# Design review: a minibinder against an Rrf2 family regulator

The target was an Rrf2 family transcriptional regulator from a Chloroflexota bacterium, possibly a single domain of it, and the binder was a 90-residue minibinder. Every structure and binding outcome here came from prediction, not measurement.

Target sequence: MRFWINRRTDYAIRVILGLAKYPPGTRIAAQQLSEDMLIPLSLLYSLLKDLIRAKLVKTYPGPKGGLELARPADQITLRDVIEAMDRLPQVSECVTEPGVCPFANACPVRRRWARIHRLVLRELERTTFADLVKETKQPFSTGRWEISTEV

Starting design: GEEEDKLIDEYLEIFIKFQEEFAKAVPEGDEEKQSKLFEEYKQGLEKLSASQIDSLILRFVKKQVEKKDLDEEAFEKVLEMFQEVKRRNQ

Predicted complex (target, then binder):
Amino acid sequence: MRFWINRRTDYAIRVILGLAKYPPGTRIAAQQLSEDMLIPLSLLYSLLKDLIRAKLVKTYPGPKGGLELARPADQITLRDVIEAMDRLPQVSECVTEPGVCPFANACPVRRRWARIHRLVLRELERTTFADLVKETKQPFSTGRWEISTEV
Amino acid sequence: GEEEDKLIDEYLEIFIKFQEEFAKAVPEGDEEKQSKLFEEYKQGLEKLSASQIDSLILRFVKKQVEKKDLDEEAFEKVLEMFQEVKRRNQ
């Protein structure tokens, strides 16, 4: 089952979250955002290509330039960012990839996976970055990155 | 100012052309020419401030959005060069 969000998409979510905490119209230097959100600067510049293409971020060159959200934070969803970076997460390949499962047309379980898939997408569409900013309790700039490390 | 914007746009044009040349298939043995061109363009960047390089990077990234068939390797190579020069100028 492929619910995995890749590392580039995780960082892209950080970019949008970091910009969303500022008032509309605030331009944030890429260096500052990199430091605030613990995003390697080279990766940040690389991510901008996809985020601008998806109309999630605007860039402004020059000394008073920087980055800002292209749309209000309450109009940007997790689905928007994930879709800008990659394919949407899959519940099961037999739902989303034709010909993967030999039983696809006769499989009674396929209907259940299709329903779960729709529920996942609906949750991603409902989650706005305005809501996520309100839920953020600690600044990322002081945060430690915890990889799941039960050893 | 307008003169600074013109200078940055001149560098942008040069590096867009370099990216296009880098993206082309190069016969074995032309690696030396490509490396030499890369270093010559990189030396030109040393005259820019860190702020000017940031402006150049943002304009370069914005240009990549307009491309239908972006060569990701060429894009990342040019981007890394800008950041290498920026690190040295700090």

The starting design met the target through helices 3 and 4. Binder D54, I57, L58, L79 and Q83 surrounded target Y45, while binder V61, Q64, V65, L70, E72 and F75 gathered around target K49. Binder S55 and R59 reached the target loop at P61 and G62. Each trial made replacements in the binder, working from the running best.

## Helix 3 and the target loop

Trial 1 combined L58F and V65Q. L58 had rested against target Y45 and T59, and V65 against target K49, I52 and R53. The pair was predicted to be strongly affinity-reducing. No reliable pose emerged, and the starting design stayed. Polar glutamine may have suited valine's site poorly, but the replacements were not tested apart here.

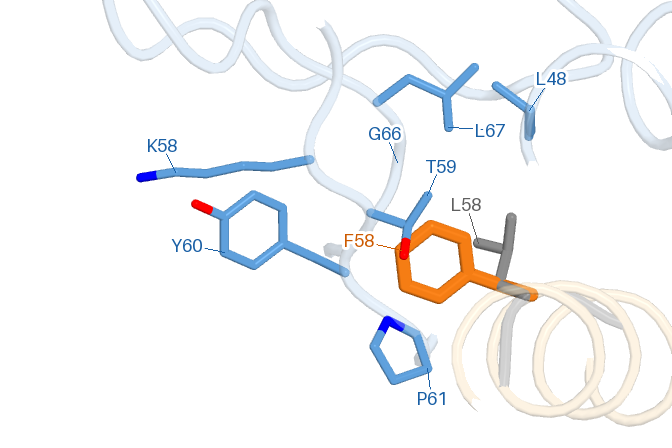
L58F, overlaid on the earlier design's pose near target L48, T59 and P61, with the old side chain gray, the new one orange and target residues blue. The close-ups each come from a single predicted structure, whose polar contacts are dashed; the text follows the consensus of the predictions, so the two can differ.

Trial 2 made S51E, where serine had grazed target P63. Predicted affinity was about the same, and the replacement was not kept. The glutamate found no steady partner, suggesting that this edge position contributed little.

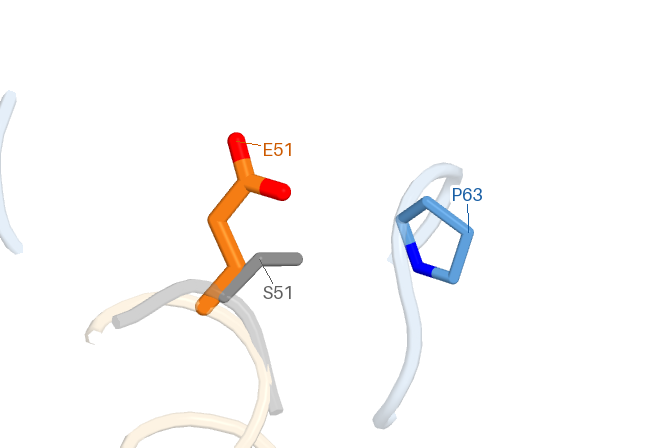
S51E beside target P63.

Trial 3 paired R59E with E72F. R59 had leaned on target P61, and E72, on helix 4, had formed a salt bridge with target K49. Modelled binding weakened greatly relative to the running best, with no dependable pose. Phenylalanine could not form that salt bridge, though the charge reversal at 59 may also have hurt.

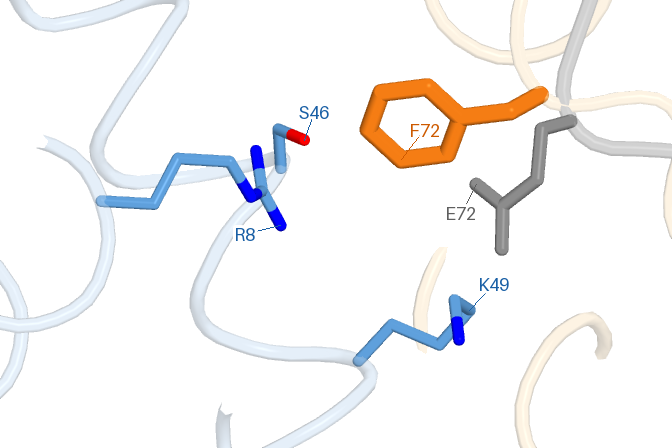
E72F with target R8, S46 and K49.

## Helix 4 beside target Y45

Trial 4 introduced E4M and K86M. E4, on helix 1, had no steady target contact, while K86 had hydrogen-bonded to target Q31. The pair was predicted to enhance affinity and became the running best. M4 still had no steady partner, but M86 settled against target Y45. Binder L58 gained target P61, while binder Q64 lost its backbone hydrogen bond to target R53 and binder F75 left target S46. Nonpolar cover for the tyrosine seemed the likeliest benefit, although E4M could not be excluded.

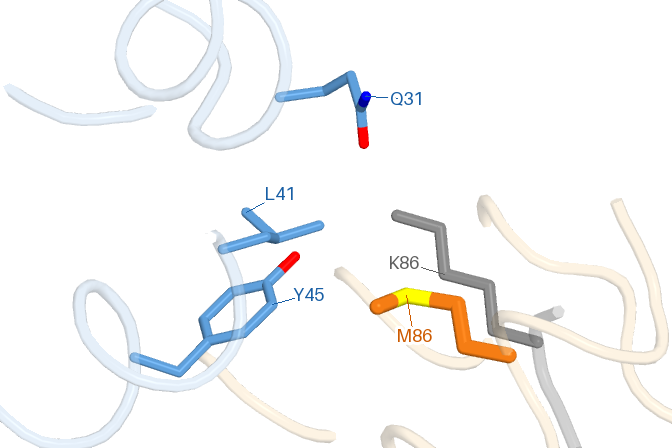
K86M with target Q31, L41 and Y45.

Trial 5 made M86N, replacing the methionine against target Y45. The variant's predicted affinity fell sharply, and it could not be placed reliably. Asparagine lacks the long hydrocarbon stretch of both methionine and lysine, so reach may have mattered.

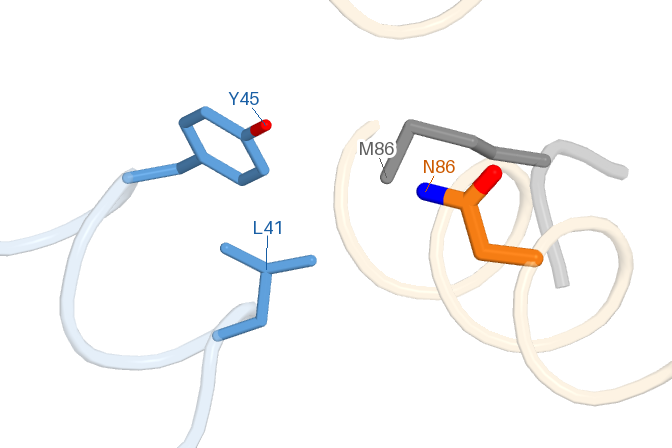
M86N near target L41 and Y45.

## Around target K49

Trial 6 made F75L on helix 4, where the ring had lain against target K49. Computed binding was far weaker than for the running best. No trustworthy pose remained, but leucine plausibly offered too little surface to the lysine's hydrocarbon chain.

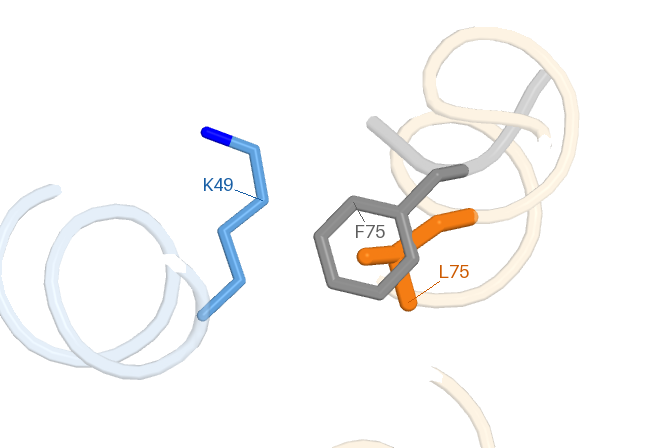
F75L beside target K49.

Trial 7 combined V65D and F75E. Both old residues had touched target K49, and V65 also target I52 and R53. The prediction classed the pair as strongly affinity-reducing and gave no reliable pose. Despite the positive charges nearby, acids probably could not substitute for nonpolar packing.

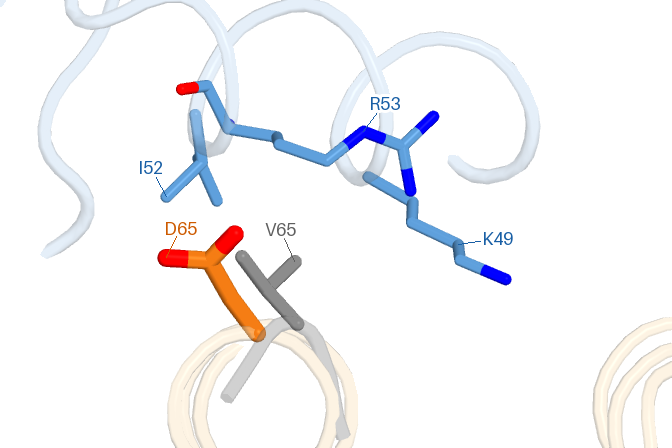
V65D with target K49, I52 and R53.

Trial 8 paired D54E with E72D. D54, on helix 3, had hydrogen-bonded to target Y45, and E72 had lain along target K49 in a salt bridge. Predicted affinity increased, and both replacements entered the running best. E54 kept the hydrogen bond and added packing against the tyrosine, D72 kept the salt bridge, and binder Q64 came against target K49. The acids' new lengths may have fitted better, though their effects were not separated.

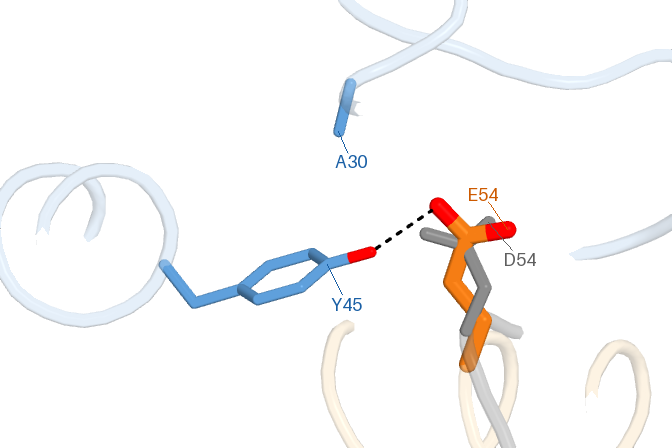
D54E with target A30 and Y45.

Trial 9 introduced F75Y and E76S. F75 had contacted target K49, and E76 had hydrogen-bonded to target S46. Modelled binding weakened greatly, leaving no dependable pose. The tyrosine hydroxyl may have been hard to accommodate, or serine too short to reach its partner.

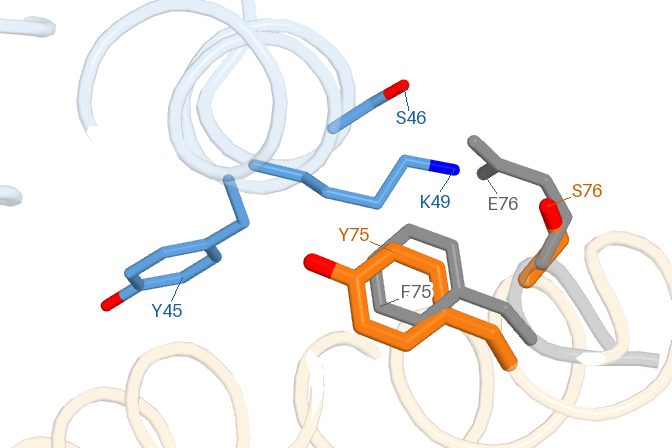
F75Y and E76S with target Y45, S46 and K49.

Trial 10 combined S55D and V61M on helix 3. S55 had skimmed target P61 and G62, and V61 had sat against target L48 and K49. The pair was computed to be strongly affinity-reducing. D55 met target P61 and hydrogen-bonded to the G62 backbone, while M61 exchanged target L48 for Y45. Binder E54 and L58 lost their packing against target Y45, and binder L70 took over from Q64 at target K49. Either replacement may have shifted helix 3.

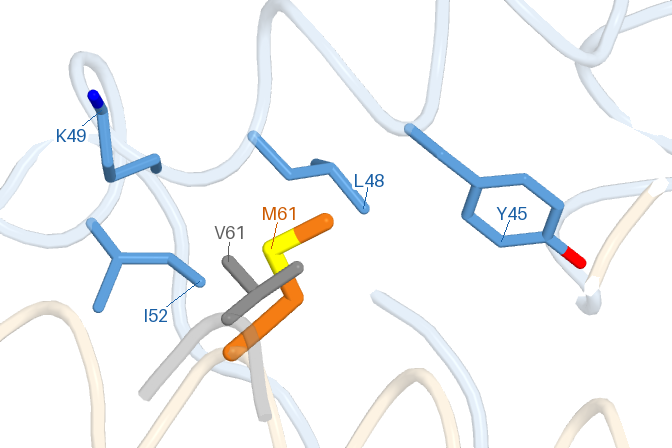
V61M among target Y45, L48, K49 and I52.

Trial 11 made D72E and Q90N. D72 had formed the salt bridge to target K49, and the terminal Q90 had no steady contact. Predicted affinity dropped steeply. The bridge survived and N90 brushed target Q31, but binder L58 left target Y45, and binder L70 again replaced Q64 at target K49. The longer acid may have nudged the pose, although the contacts did not clearly explain so large a loss.

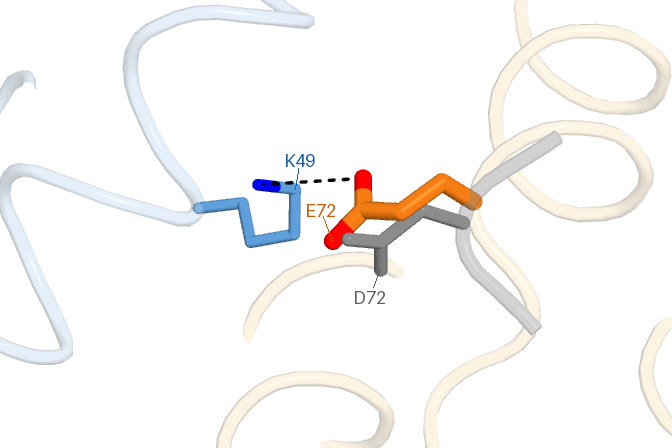
D72E beside target K49.

## Along target S42 and S46

Trial 12 made L79I on helix 4, where leucine had touched target Y45 and S46. Predicted binding was far weaker than for the running best. I79 retained only the tyrosine, and binder E54 no longer lay against that ring. Branching nearer the backbone probably spoiled the fit.

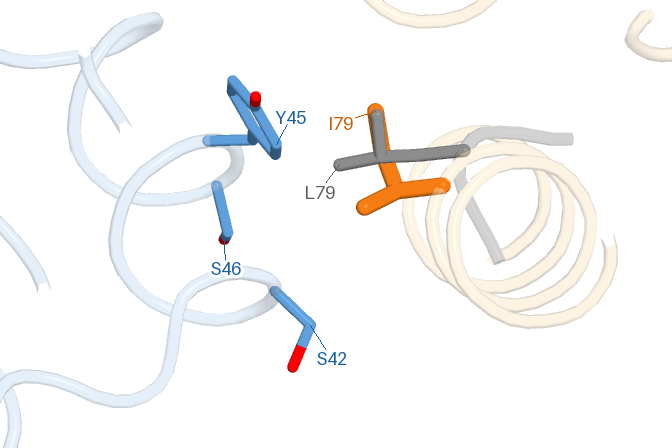
L79I with target S42, Y45 and S46.

Trial 13 made E76D, shortening the acid that had hydrogen-bonded to target S46. It was predicted to be strongly affinity-reducing. D76 only grazed the serine, suggesting that the bond needed glutamate's length.

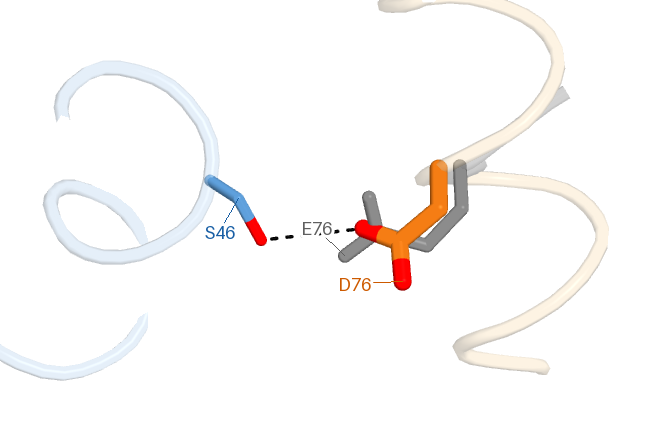
E76D beside target S46.

Trial 14 paired S55M with Q83N. S55 had lightly touched target P61 and G62. Q83, on helix 4, had contacted target S42 and Y45 and hydrogen-bonded to the S42 backbone. Computed affinity decreased sharply. M55 only brushed target P61, and N83 touched target S42 without the hydrogen bond. Binder N83, E54 and M86 all lost contact with target Y45. Shortening residue 83 may have loosened this cluster, though S55M could have contributed.

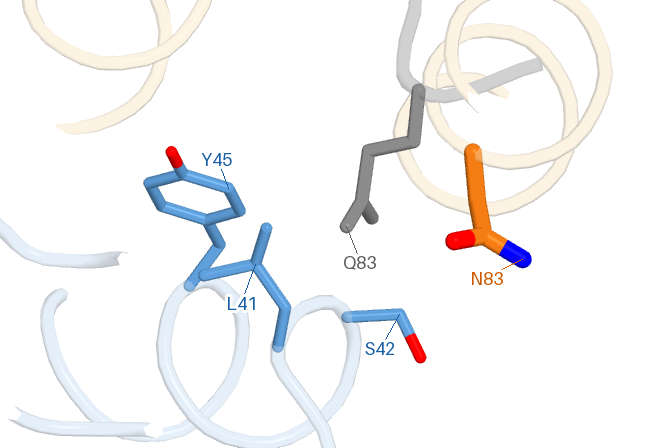
Q83N with target L41, S42 and Y45.

## Helix 3 over target Y45 and L48

Trial 15 made L58F alone, where leucine had rested on target Y45 and P61. Predicted binding improved, and the variant became the running best. F58 kept those partners and added target L48, T59, Y60 and L67, apparently filling space between the target's helix and strands. This cast suspicion on V65Q in trial 1, although the surrounding design had since changed.

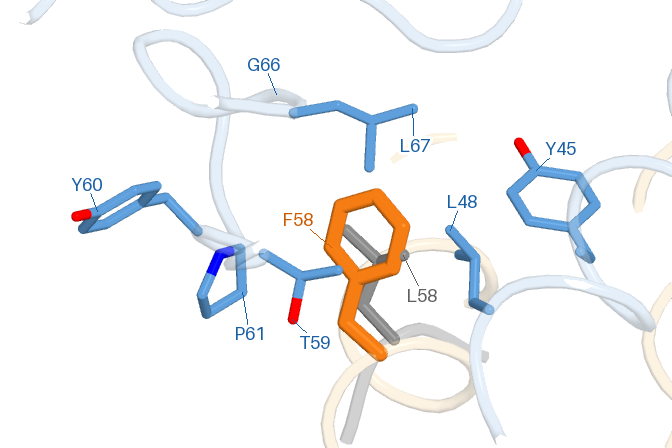
L58F among target Y45, L48, T59, Y60, P61 and L67.

Trial 16 combined V61W and Q83M. V61 had touched target L48 and K49, while Q83 had met target Y45 and hydrogen-bonded to the target S42 backbone. The pair was modelled as strongly affinity-reducing. W61 lay against target Y45 and L48 and hydrogen-bonded to the Y45 backbone, but it and binder Q64 lost target K49. M83 touched target L41, S42 and Y45 without a hydrogen bond. Either bulk at 61 or the missing amide at 83 could have been responsible.

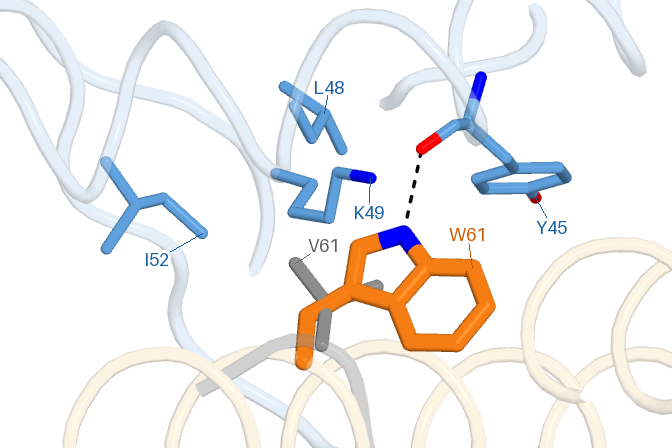
V61W among target Y45, L48, K49 and I52.

Trial 17 introduced V61I and K67D. V61 had sat against target L48 and K49, and the binder's loop residue K67 had no steady contact. Predicted affinity was roughly maintained, and the running best stayed. I61 kept valine's partners and D67 found none, suggesting that a slightly larger branched residue was tolerated at 61.

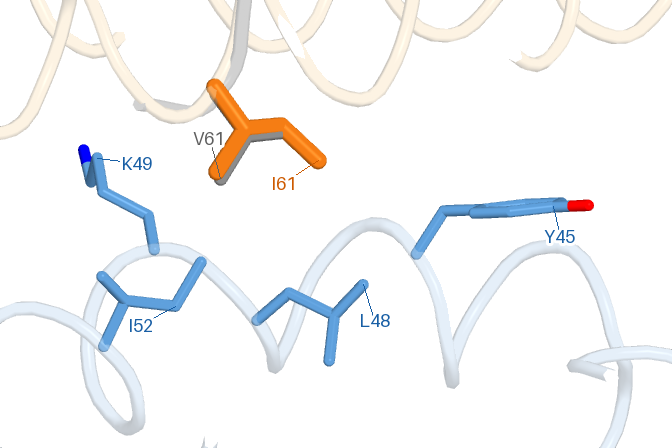
V61I among target Y45, L48, K49 and I52.

## The whole interface

The best design carried E4M, D54E, L58F, E72D and K86M. It was predicted to bind far better than the start, with a confidently modelled interface.

Final design: GEEMDKLIDEYLEIFIKFQEEFAKAVPEGDEEKQSKLFEEYKQGLEKLSASQIESLIFRFVKKQVEKKDLDDEAFEKVLEMFQEVMRRNQ

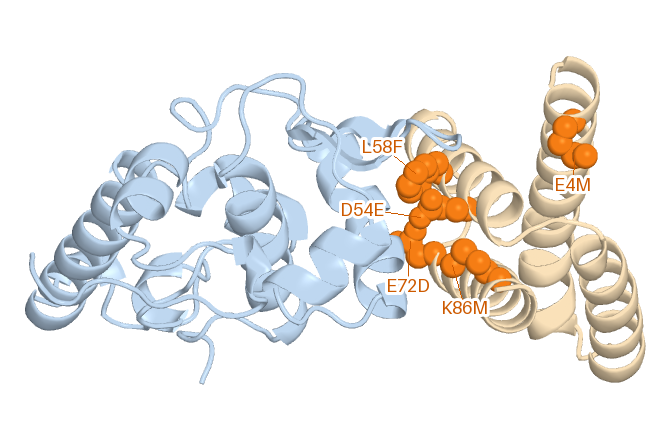
The final complex, with the target pale blue, the binder pale orange and side chains that differ from the start as orange spheres.

The predictions favored a binder that enclosed target Y45, using an aromatic ring at binder position 58, nonpolar I57, L79 and M86, and a hydrogen-bonding acid at 54. Around target K49, they favored compact nonpolar binder residues at 61 and 65, phenylalanine at 75 and an acid at 72, probably aspartate. Binder E76 and Q83 had the reach to hydrogen-bond to target S46 and S42, while binder S55 and K62 bonded to the target backbone at G62 and T59.

Single replacements argued against asparagine at binder position 86, leucine at 75, aspartate at 76 and isoleucine at 79, so even conservative changes could be costly. Paired trials argued, less certainly, against polar residues at 65 or 75, long or bulky ones at 61, and giving up glutamine at 83.